# Edits to a minibinder against a nuclear transport factor 2 family protein

The target was a nuclear transport factor 2 family protein from Flavobacteriaceae.

Target sequence: MKKITSMLVAILCLSVISCKSQNTKNDPAMEKEIKDVVIAFAKAGEERNIAAYDELFHEDFRVIANRYPTPDKTSIIPAAGYIALITKGVIGGNKLEVKFNDIAIAEHSATVRAHFKDENGGGQLVTILLVKNQEDKWQMIADMATQIKK

Starting binder sequence: SEEEAERLIDNFAEKLERAMEEGILDEEEFRLYLGGLVIAVMETGDADRAFEQFRDEVRRYARENGGEELAEIAIEMAREALREAQQ

Predicted starting complex, target first:
Amino acid sequence: MKKITSMLVAILCLSVISCKSQNTKNDPAMEKEIKDVVIAFAKAGEERNIAAYDELFHEDFRVIANRYPTPDKTSIIPAAGYIALITKGVIGGNKLEVKFNDIAIAEHSATVRAHFKDENGGGQLVTILLVKNQEDKWQMIADMATQIKK
Amino acid sequence: SEEEAERLIDNFAEKLERAMEEGILDEEEFRLYLGGLVIAVMETGDADRAFEQFRDEVRRYARENGGEELAEIAIEMAREALREAQQ
């Protein structure tokens, strides 16, 4: 009675798991949209073009700055604070090349791991979270950056 | 006020820029101290409390990492920047 029903359910679950075992590639068009947002973010920081952030940032965007400004602190920096760091010359203004290490898309959310390379091969390793907004556009909602030295 | 805190940051940035031109500190140190004050202003929303937080954090950092002489110079520049912002 229950044993037969349980065996049938187990077989169905295995079939579903087997059908979903394929490693799926990202939709190339959606991946490009996400890359374009991240590239625009890096370029805006290089140019200190803070107006560009209006369409790139989700309204609740934050930077998670671990070990900043001191090694014993983790700072959660909303967009206004990040913009202040840019406009006061604390960050930004450096030429950066974006190298994508990984992009994972899950419906209306995405995770990007990238290296924003400076001219010396250092720069920042970034983990960026993006969401697709109500207007069907990708926006950054979080950025966790780690400084690296070459 | 928020205007006062904004002036504090701007005045401090100007003093740090001059100090860097004079060779008292380098660009990495400029970013450390200016960034620290900006974060302190963001977290406190008040010029006096931001200065106090900045001072305490800079002193703690210097005790752990060295550079206590430069840290006290940066604190004095921030104190002067605060005084000017309040005039």

All structures and effects on binding were computed predictions, not measurements.

## Glu6Ala + Gln53Glu

The Glu6Ala + Gln53Glu mutant was expected to be a weaker binder than the starting design, which served as the first reference. In binder helix 1, alanine removed the salt bridge between Glu6 and target Lys88. In helix 3, Gln53 had grazed target Lys73, but Glu53 found no lasting partner. Binder Met42 also shifted from target Ile77 and Pro78 to Gly81. The lost charge pair was a plausible cause.

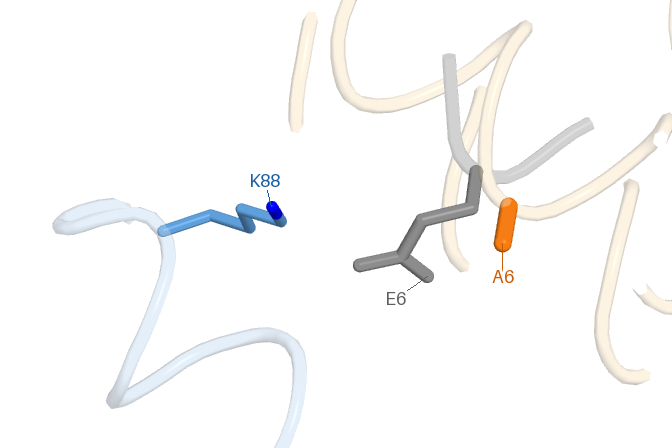
Glu6Ala beside target Lys88, with the old side chain in gray, the new one in orange and target residues in blue. Each close-up shows one of several predicted models, with close polar atoms joined by dashes; the discussion ignores those that don't recur across predictions.

## Glu6Arg + Glu28Asp

Glu6Arg + Glu28Asp was predicted to impair binding. Arginine replaced the salt bridge to target Lys88 with a positive side chain that stayed off the target, as might be expected near a lysine. In helix 2, the shorter Asp28 lost the marginal contact that Glu28 had made with target Lys149.

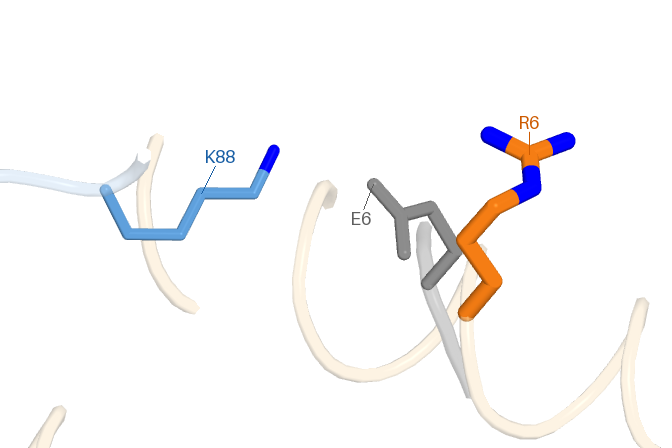
Glu6Arg with target Lys88.

## Gly35Tyr + Tyr61Leu

With Gly35Tyr + Tyr61Leu, the modelled interface deteriorated. Gly35 in helix 2 had only skimmed the target, whereas tyrosine lay against target Tyr68, Ile77, Leu85 and Val90. In helix 3, Leu61 kept target Thr70 but lost Pro71. Despite some new packing elsewhere, binder Ile39 left target Tyr68, and the salt bridges from Glu6 to target Lys88 and Glu57 to target Lys73 disappeared. The added ring may have displaced the binder.

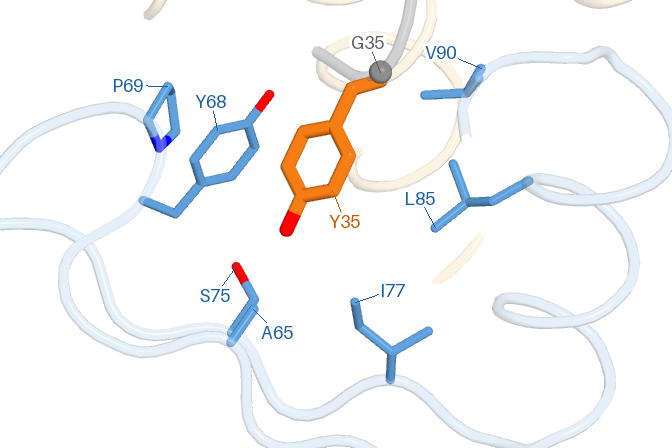
Gly35Tyr among target Tyr68, Ile77, Leu85 and Val90.

## Gly36Asn + Asn65Tyr

Gly36Asn + Asn65Tyr was expected to enhance affinity, and this mutant became the reference. Asn36 in helix 2 rested against target Pro69, which glycine had hardly reached. Tyr65 in helix 3 met target Pro71, where asparagine had made no persistent contact. Binder Glu57 replaced Glu64 as the like-charged neighbour of target Asp72. Aromatic rings pair well with proline, and fuller coverage of this loop probably helped, although neither edit was tested alone.

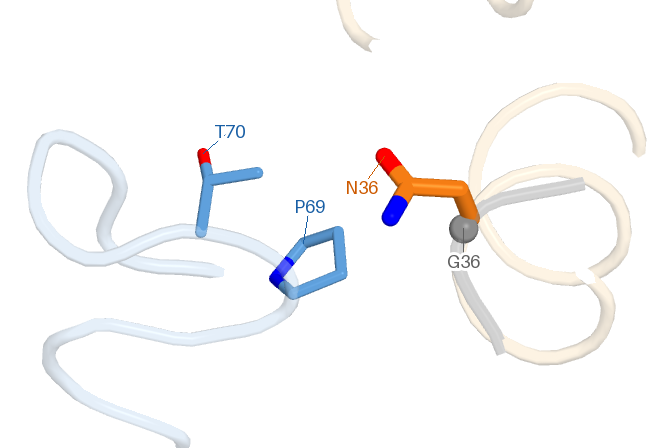
Gly36Asn next to target Pro69 and Thr70.

## Glu6Gln + Tyr61Phe

Glu6Gln + Tyr61Phe was predicted to impair binding severely. The mutant could not be placed reliably on the target, so its contacts were unknown. Glutamine removed the charge that had paired with target Lys88, and phenylalanine removed the hydroxyl from a ring lying against target Thr70 and Pro71. These contacts did not readily explain so large an effect.

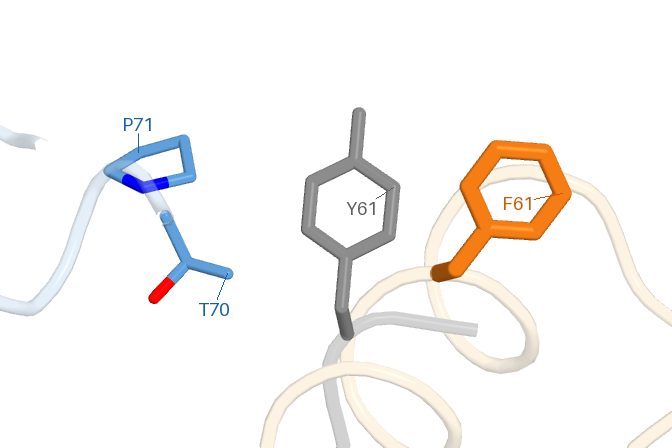
Tyr61Phe laid onto the earlier design's pose, with target Thr70 and Pro71.

## Asp10Ile + Val38Ile

The Asp10Ile + Val38Ile mutant was expected to be a much weaker binder. In helix 2, Ile38 extended valine's contact with target Leu85 to Ala84 and Lys88. In helix 1, however, Ile10 only brushed target Lys88, with which Asp10 had formed a salt bridge, and the Glu6 bridge vanished too. Leaving this lysine without an acidic partner may have outweighed the added packing.

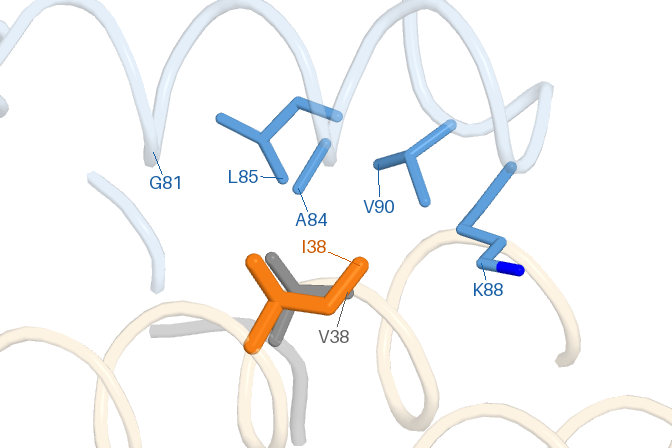
Val38Ile facing target Ala84, Leu85 and Lys88.

## Glu6Trp + Asp10Thr

The modelled interface deteriorated sharply with Glu6Trp + Asp10Thr. Trp6 settled against target Ala84, and Thr10 formed a hydrogen bond to target Lys88. Both original residues had formed salt bridges with that lysine, and a neutral hydrogen bond and a small hydrophobic contact were apparently poor substitutes.

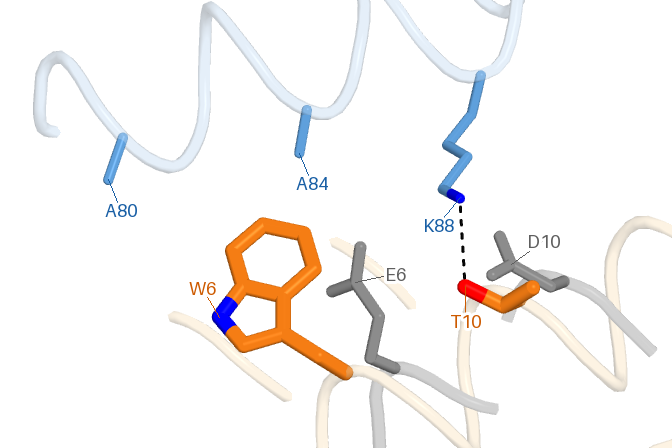
Glu6Trp + Asp10Thr near target Ala80, Ala84 and Lys88.

## Val38Met + Tyr61His

Val38Met + Tyr61His was predicted to improve binding, and both edits were carried into the new reference. Met38 reached target Ala84 and Lys88 as well as Leu85, while His61 kept target Thr70 and gave up Pro71. Binder Ile39 gained target Ser75, Met42 gained target Leu85, and Glu64 again approached the like-charged target Asp72. Target Lys88 lost its packing with binder Ile9 and Leu34 and its bridge to Glu6, but retained Asp10.

The Glu6 bridge was therefore not essential in this setting. Ile38 had reached the same residues as Met38, so methionine's flexibility, the retained Asp10 or His61 could each have made the difference.

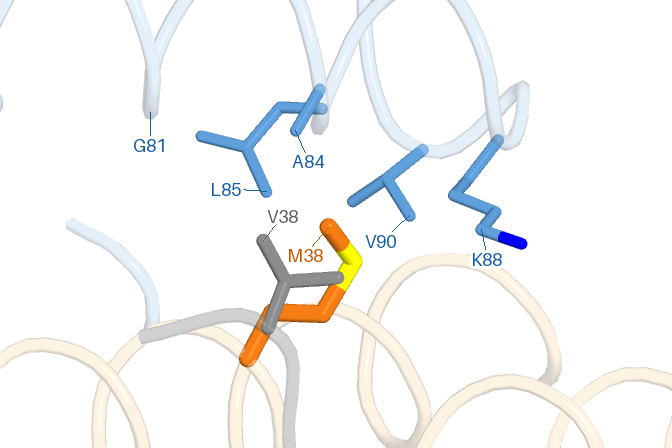
Val38Met facing target Ala84, Leu85 and Lys88.

## Leu34Val + Gly35Val

Leu34Val + Gly35Val was expected to reduce affinity greatly. Val34 preserved leucine's contact with target Val90, and Val35 pressed against target Tyr68 and Pro69, which glycine had only grazed. Although some contacts formed elsewhere, binder Ile39 lost target Tyr68 and Ser75. As with Tyr35, a side chain here seemed to crowd out Ile39. Adjacent beta-branched residues may also have strained helix 2.

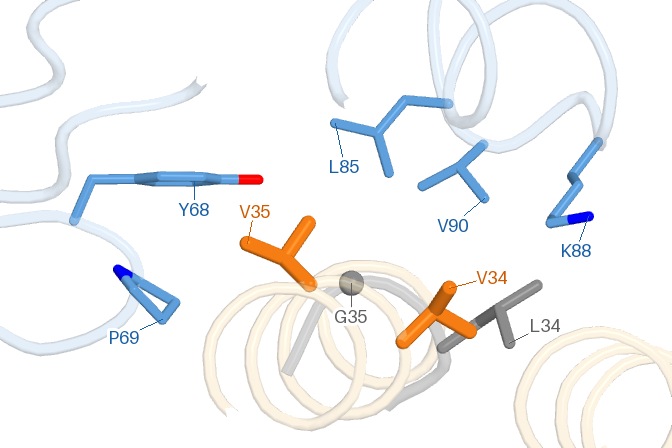
Leu34Val + Gly35Val with target Tyr68, Pro69 and Val90.

## Arg31Val + Ile39Val

The Arg31Val + Ile39Val mutant was expected to be a weaker binder. In helix 2, Arg31 had lain against target Val90 and donated a hydrogen bond to the backbone of target Gly92, despite the nearby positive charge of target Arg48. Valine kept only the Val90 contact. Val39 still met target Tyr68 and Pro69 but fell short of Ser75 and Ile77. Either shortening could have been responsible.

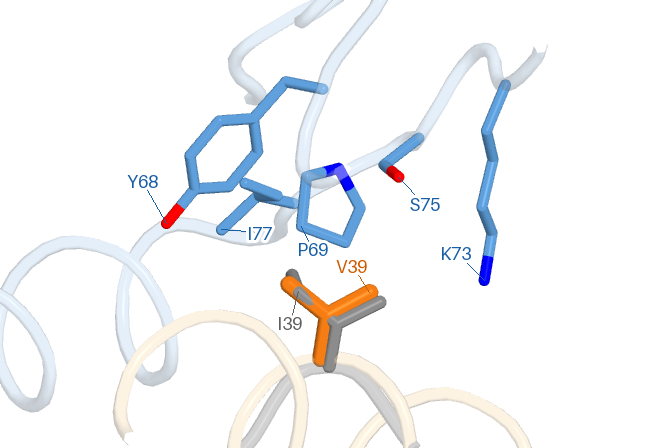
Ile39Val with target Tyr68, Pro69, Ser75 and Ile77.

## Arg31Tyr + Gln53Leu

Arg31Tyr + Gln53Leu was predicted to impair binding strongly. Tyr31 covered target Gly89 and Val90 but lost the hydrogen bond to Gly92, and Leu53 gave up glutamine's faint contact with target Lys73. Together with Val31, this suggested that the backbone hydrogen bond was worth more than relief from repulsion by target Arg48.

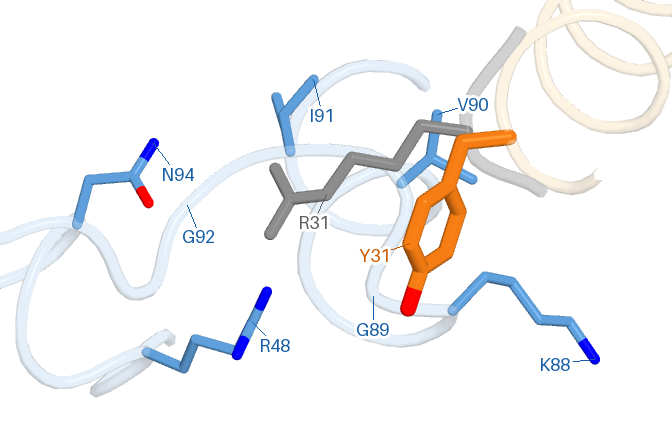
Arg31Tyr with target Arg48, Gly89, Val90 and Gly92.

## His61Tyr + Glu84Arg

With His61Tyr + Glu84Arg, the modelled interface deteriorated greatly, and no dependable binding arrangement emerged. His61 had contacted target Thr70, whereas binder Glu84 in helix 4 had made no sustained contact. Because earlier references had accommodated Tyr61, the contacts offered no clear explanation.

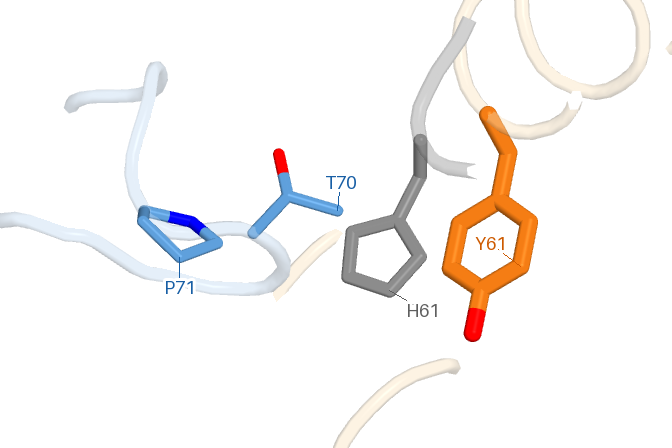
His61Tyr laid onto the earlier design's pose, with target Thr70 and Pro71.

## Phe30Leu + Glu43Gln

Phe30Leu + Glu43Gln was expected to reduce affinity substantially. Both helix 2 positions lost touch with the target. Phe30 had only skirted target Lys88 and Gly89, but Glu43 had formed a salt bridge with target Lys73. Neutralizing that glutamate was the more evident loss, although the smaller Leu30 might also have disturbed the binder's own packing.

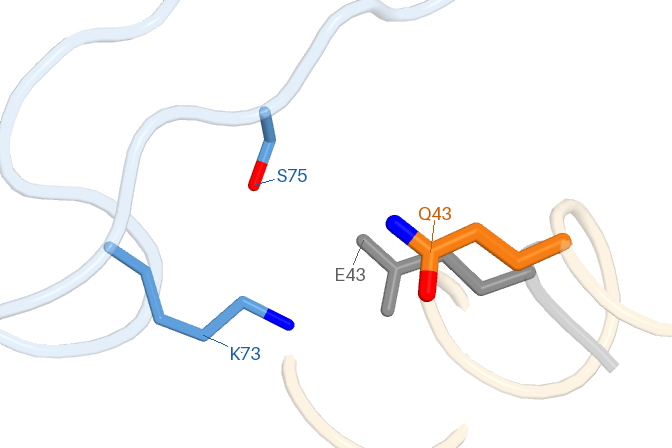
Glu43Gln near target Lys73 and Ser75.

## Arg31Tyr + Ile39Arg

The Arg31Tyr + Ile39Arg mutant was expected to be a far weaker binder, and its position on the target was uncertain. It lacked the arginine that had bonded to target Gly92. It also put a positive charge where isoleucine had fitted among target Tyr68, Pro69, Ser75 and Ile77, a largely nonpolar site probably ill suited to one.

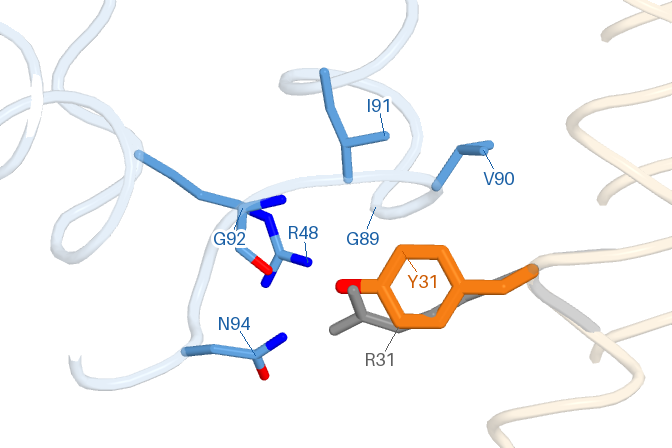
Arg31Tyr laid onto the earlier design's pose, with target Arg48, Val90 and Gly92.

## Ile9Leu + Ile39Lys

Ile9Leu + Ile39Lys was predicted to impair binding severely, again without a trustworthy model of the complex. Ile9 in helix 1 had been only marginally in contact with target Lys88. Lys39, like Arg39, would have brought a charge against target Tyr68 and Ile77, near the positive Lys73, which made it the likelier cause.

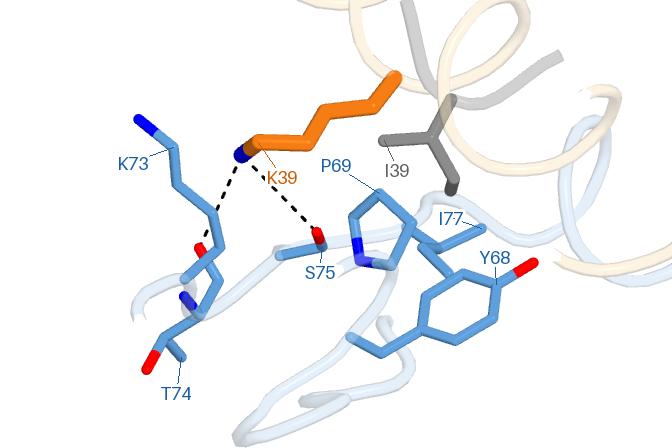
Ile39Lys with target Tyr68, Pro69, Lys73, Ser75 and Ile77.

## Leu34Gln + Asn36Tyr

The modelled interface deteriorated with Leu34Gln + Asn36Tyr. Gln34 maintained leucine's contact with target Val90, and Tyr36 added target Thr70 to asparagine's contact with Pro69. No contact loss accounted for the result, though a polar amide may have suited the valine surface less well than leucine did.

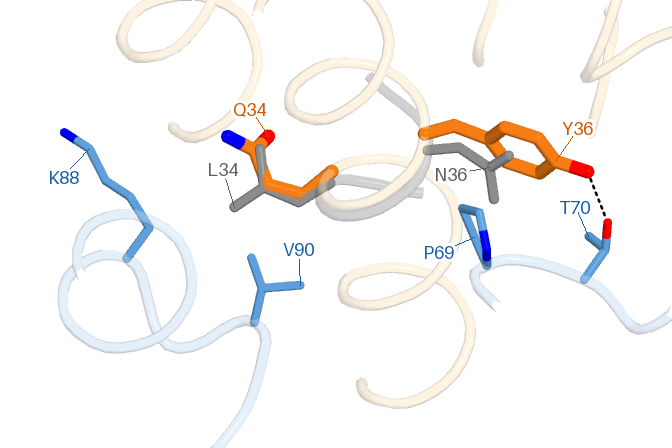
Leu34Gln + Asn36Tyr with target Pro69, Thr70 and Val90.

## Ile9Leu + Glu57Tyr

Ile9Leu + Glu57Tyr was expected to reduce affinity markedly. Leu9 stayed at the fringe of target Lys88, while Tyr57 lay along target Lys73, which glutamate had only lightly contacted. Helix 3 contacts rearranged: His61 formed a hydrogen bond to target Asp72, Glu64 moved from Asp72 to target Pro71, and Tyr65 exchanged its Pro71 packing for a hydrogen bond to the backbone of target Pro69. Losing that packing or the negative charge near Lys73 may have been costly, but Leu9 could not be excluded.

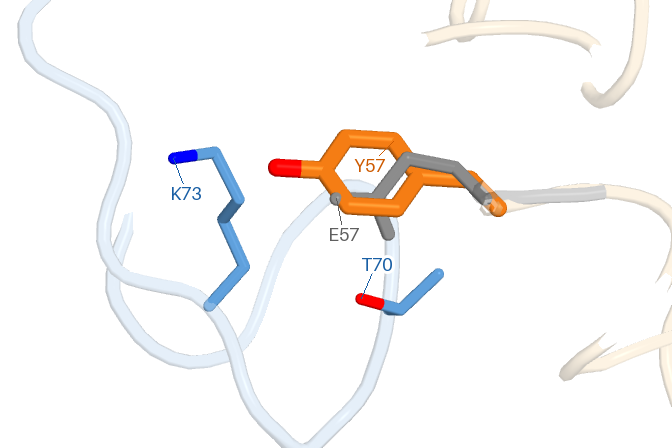
Glu57Tyr beside target Thr70 and Lys73.

## Arg31Tyr + Gly35Val

Arg31Tyr + Gly35Val was predicted to impair binding greatly, and the mutant could not be positioned with confidence. It removed the arginine bonded to target Gly92 and added bulk facing target Tyr68 and Pro69. Each edit had already appeared in another mutant with a large predicted loss.

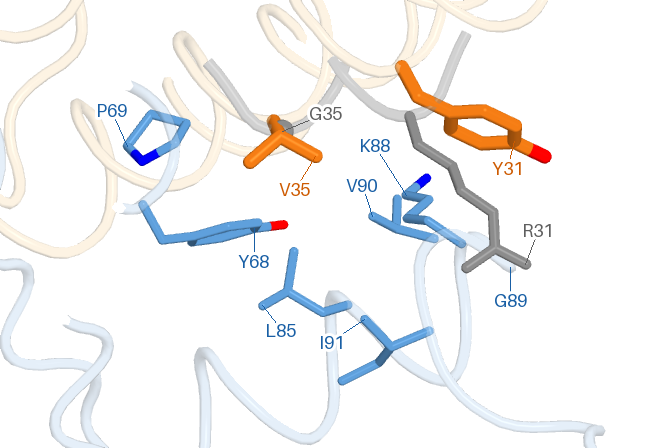
Arg31Tyr + Gly35Val with target Tyr68, Pro69, Gly89 and Val90.

## Final design and interface preferences

The best design carried Gly36Asn + Val38Met + Tyr61His + Asn65Tyr. Its interface was modelled with confidence, and it was expected to be a much stronger binder than the starting design.

Final binder sequence: SEEEAERLIDNFAEKLERAMEEGILDEEEFRLYLGNLMIAVMETGDADRAFEQFRDEVRRHAREYGGEELAEIAIEMAREALREAQQ

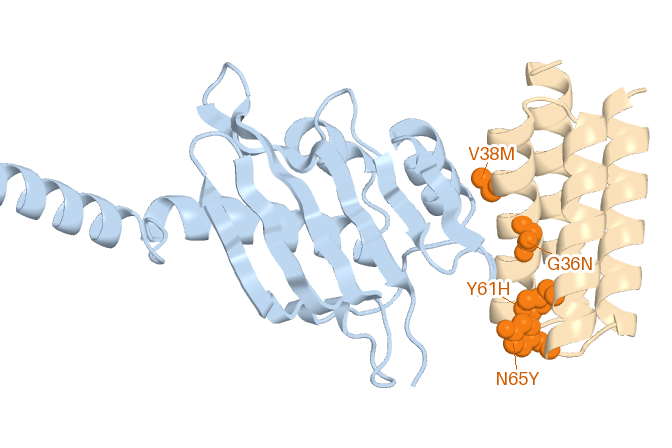
The final complex, with the target in pale blue, the binder in pale orange and side chains that differ from the start as orange spheres.

Because edits came in pairs, preferences at single positions remained inferences. The predictions favored a hydrophobic face on binder helix 2: Leu34 against target Val90, Met38 against target Ala84, Leu85 and Lys88, Ile39 against target Tyr68, Pro69, Ser75 and Ile77, and Met42 against target Ile77, Gly81 and Leu85. Within this face, they favored glycine at position 35.

Around it, the predictions favored the acidic Asp10 and Glu43 opposite target Lys88 and Lys73, and the long hydrogen-bond donor Arg31 reaching the backbone of target Gly92. The target loop was best covered by the small polar Asn36 at Pro69 and the rings of His61 and Tyr65 at Thr70 and Pro71.

The predictions argued against bulk at binder position 35, a shorter or positively charged residue at 39, replacement of Arg31 or Leu34, and removal of acidic side chains near the two target lysines. Additional contacts often accompanied weaker predicted binding when existing salt bridges, hydrogen bonds or close packing were given up.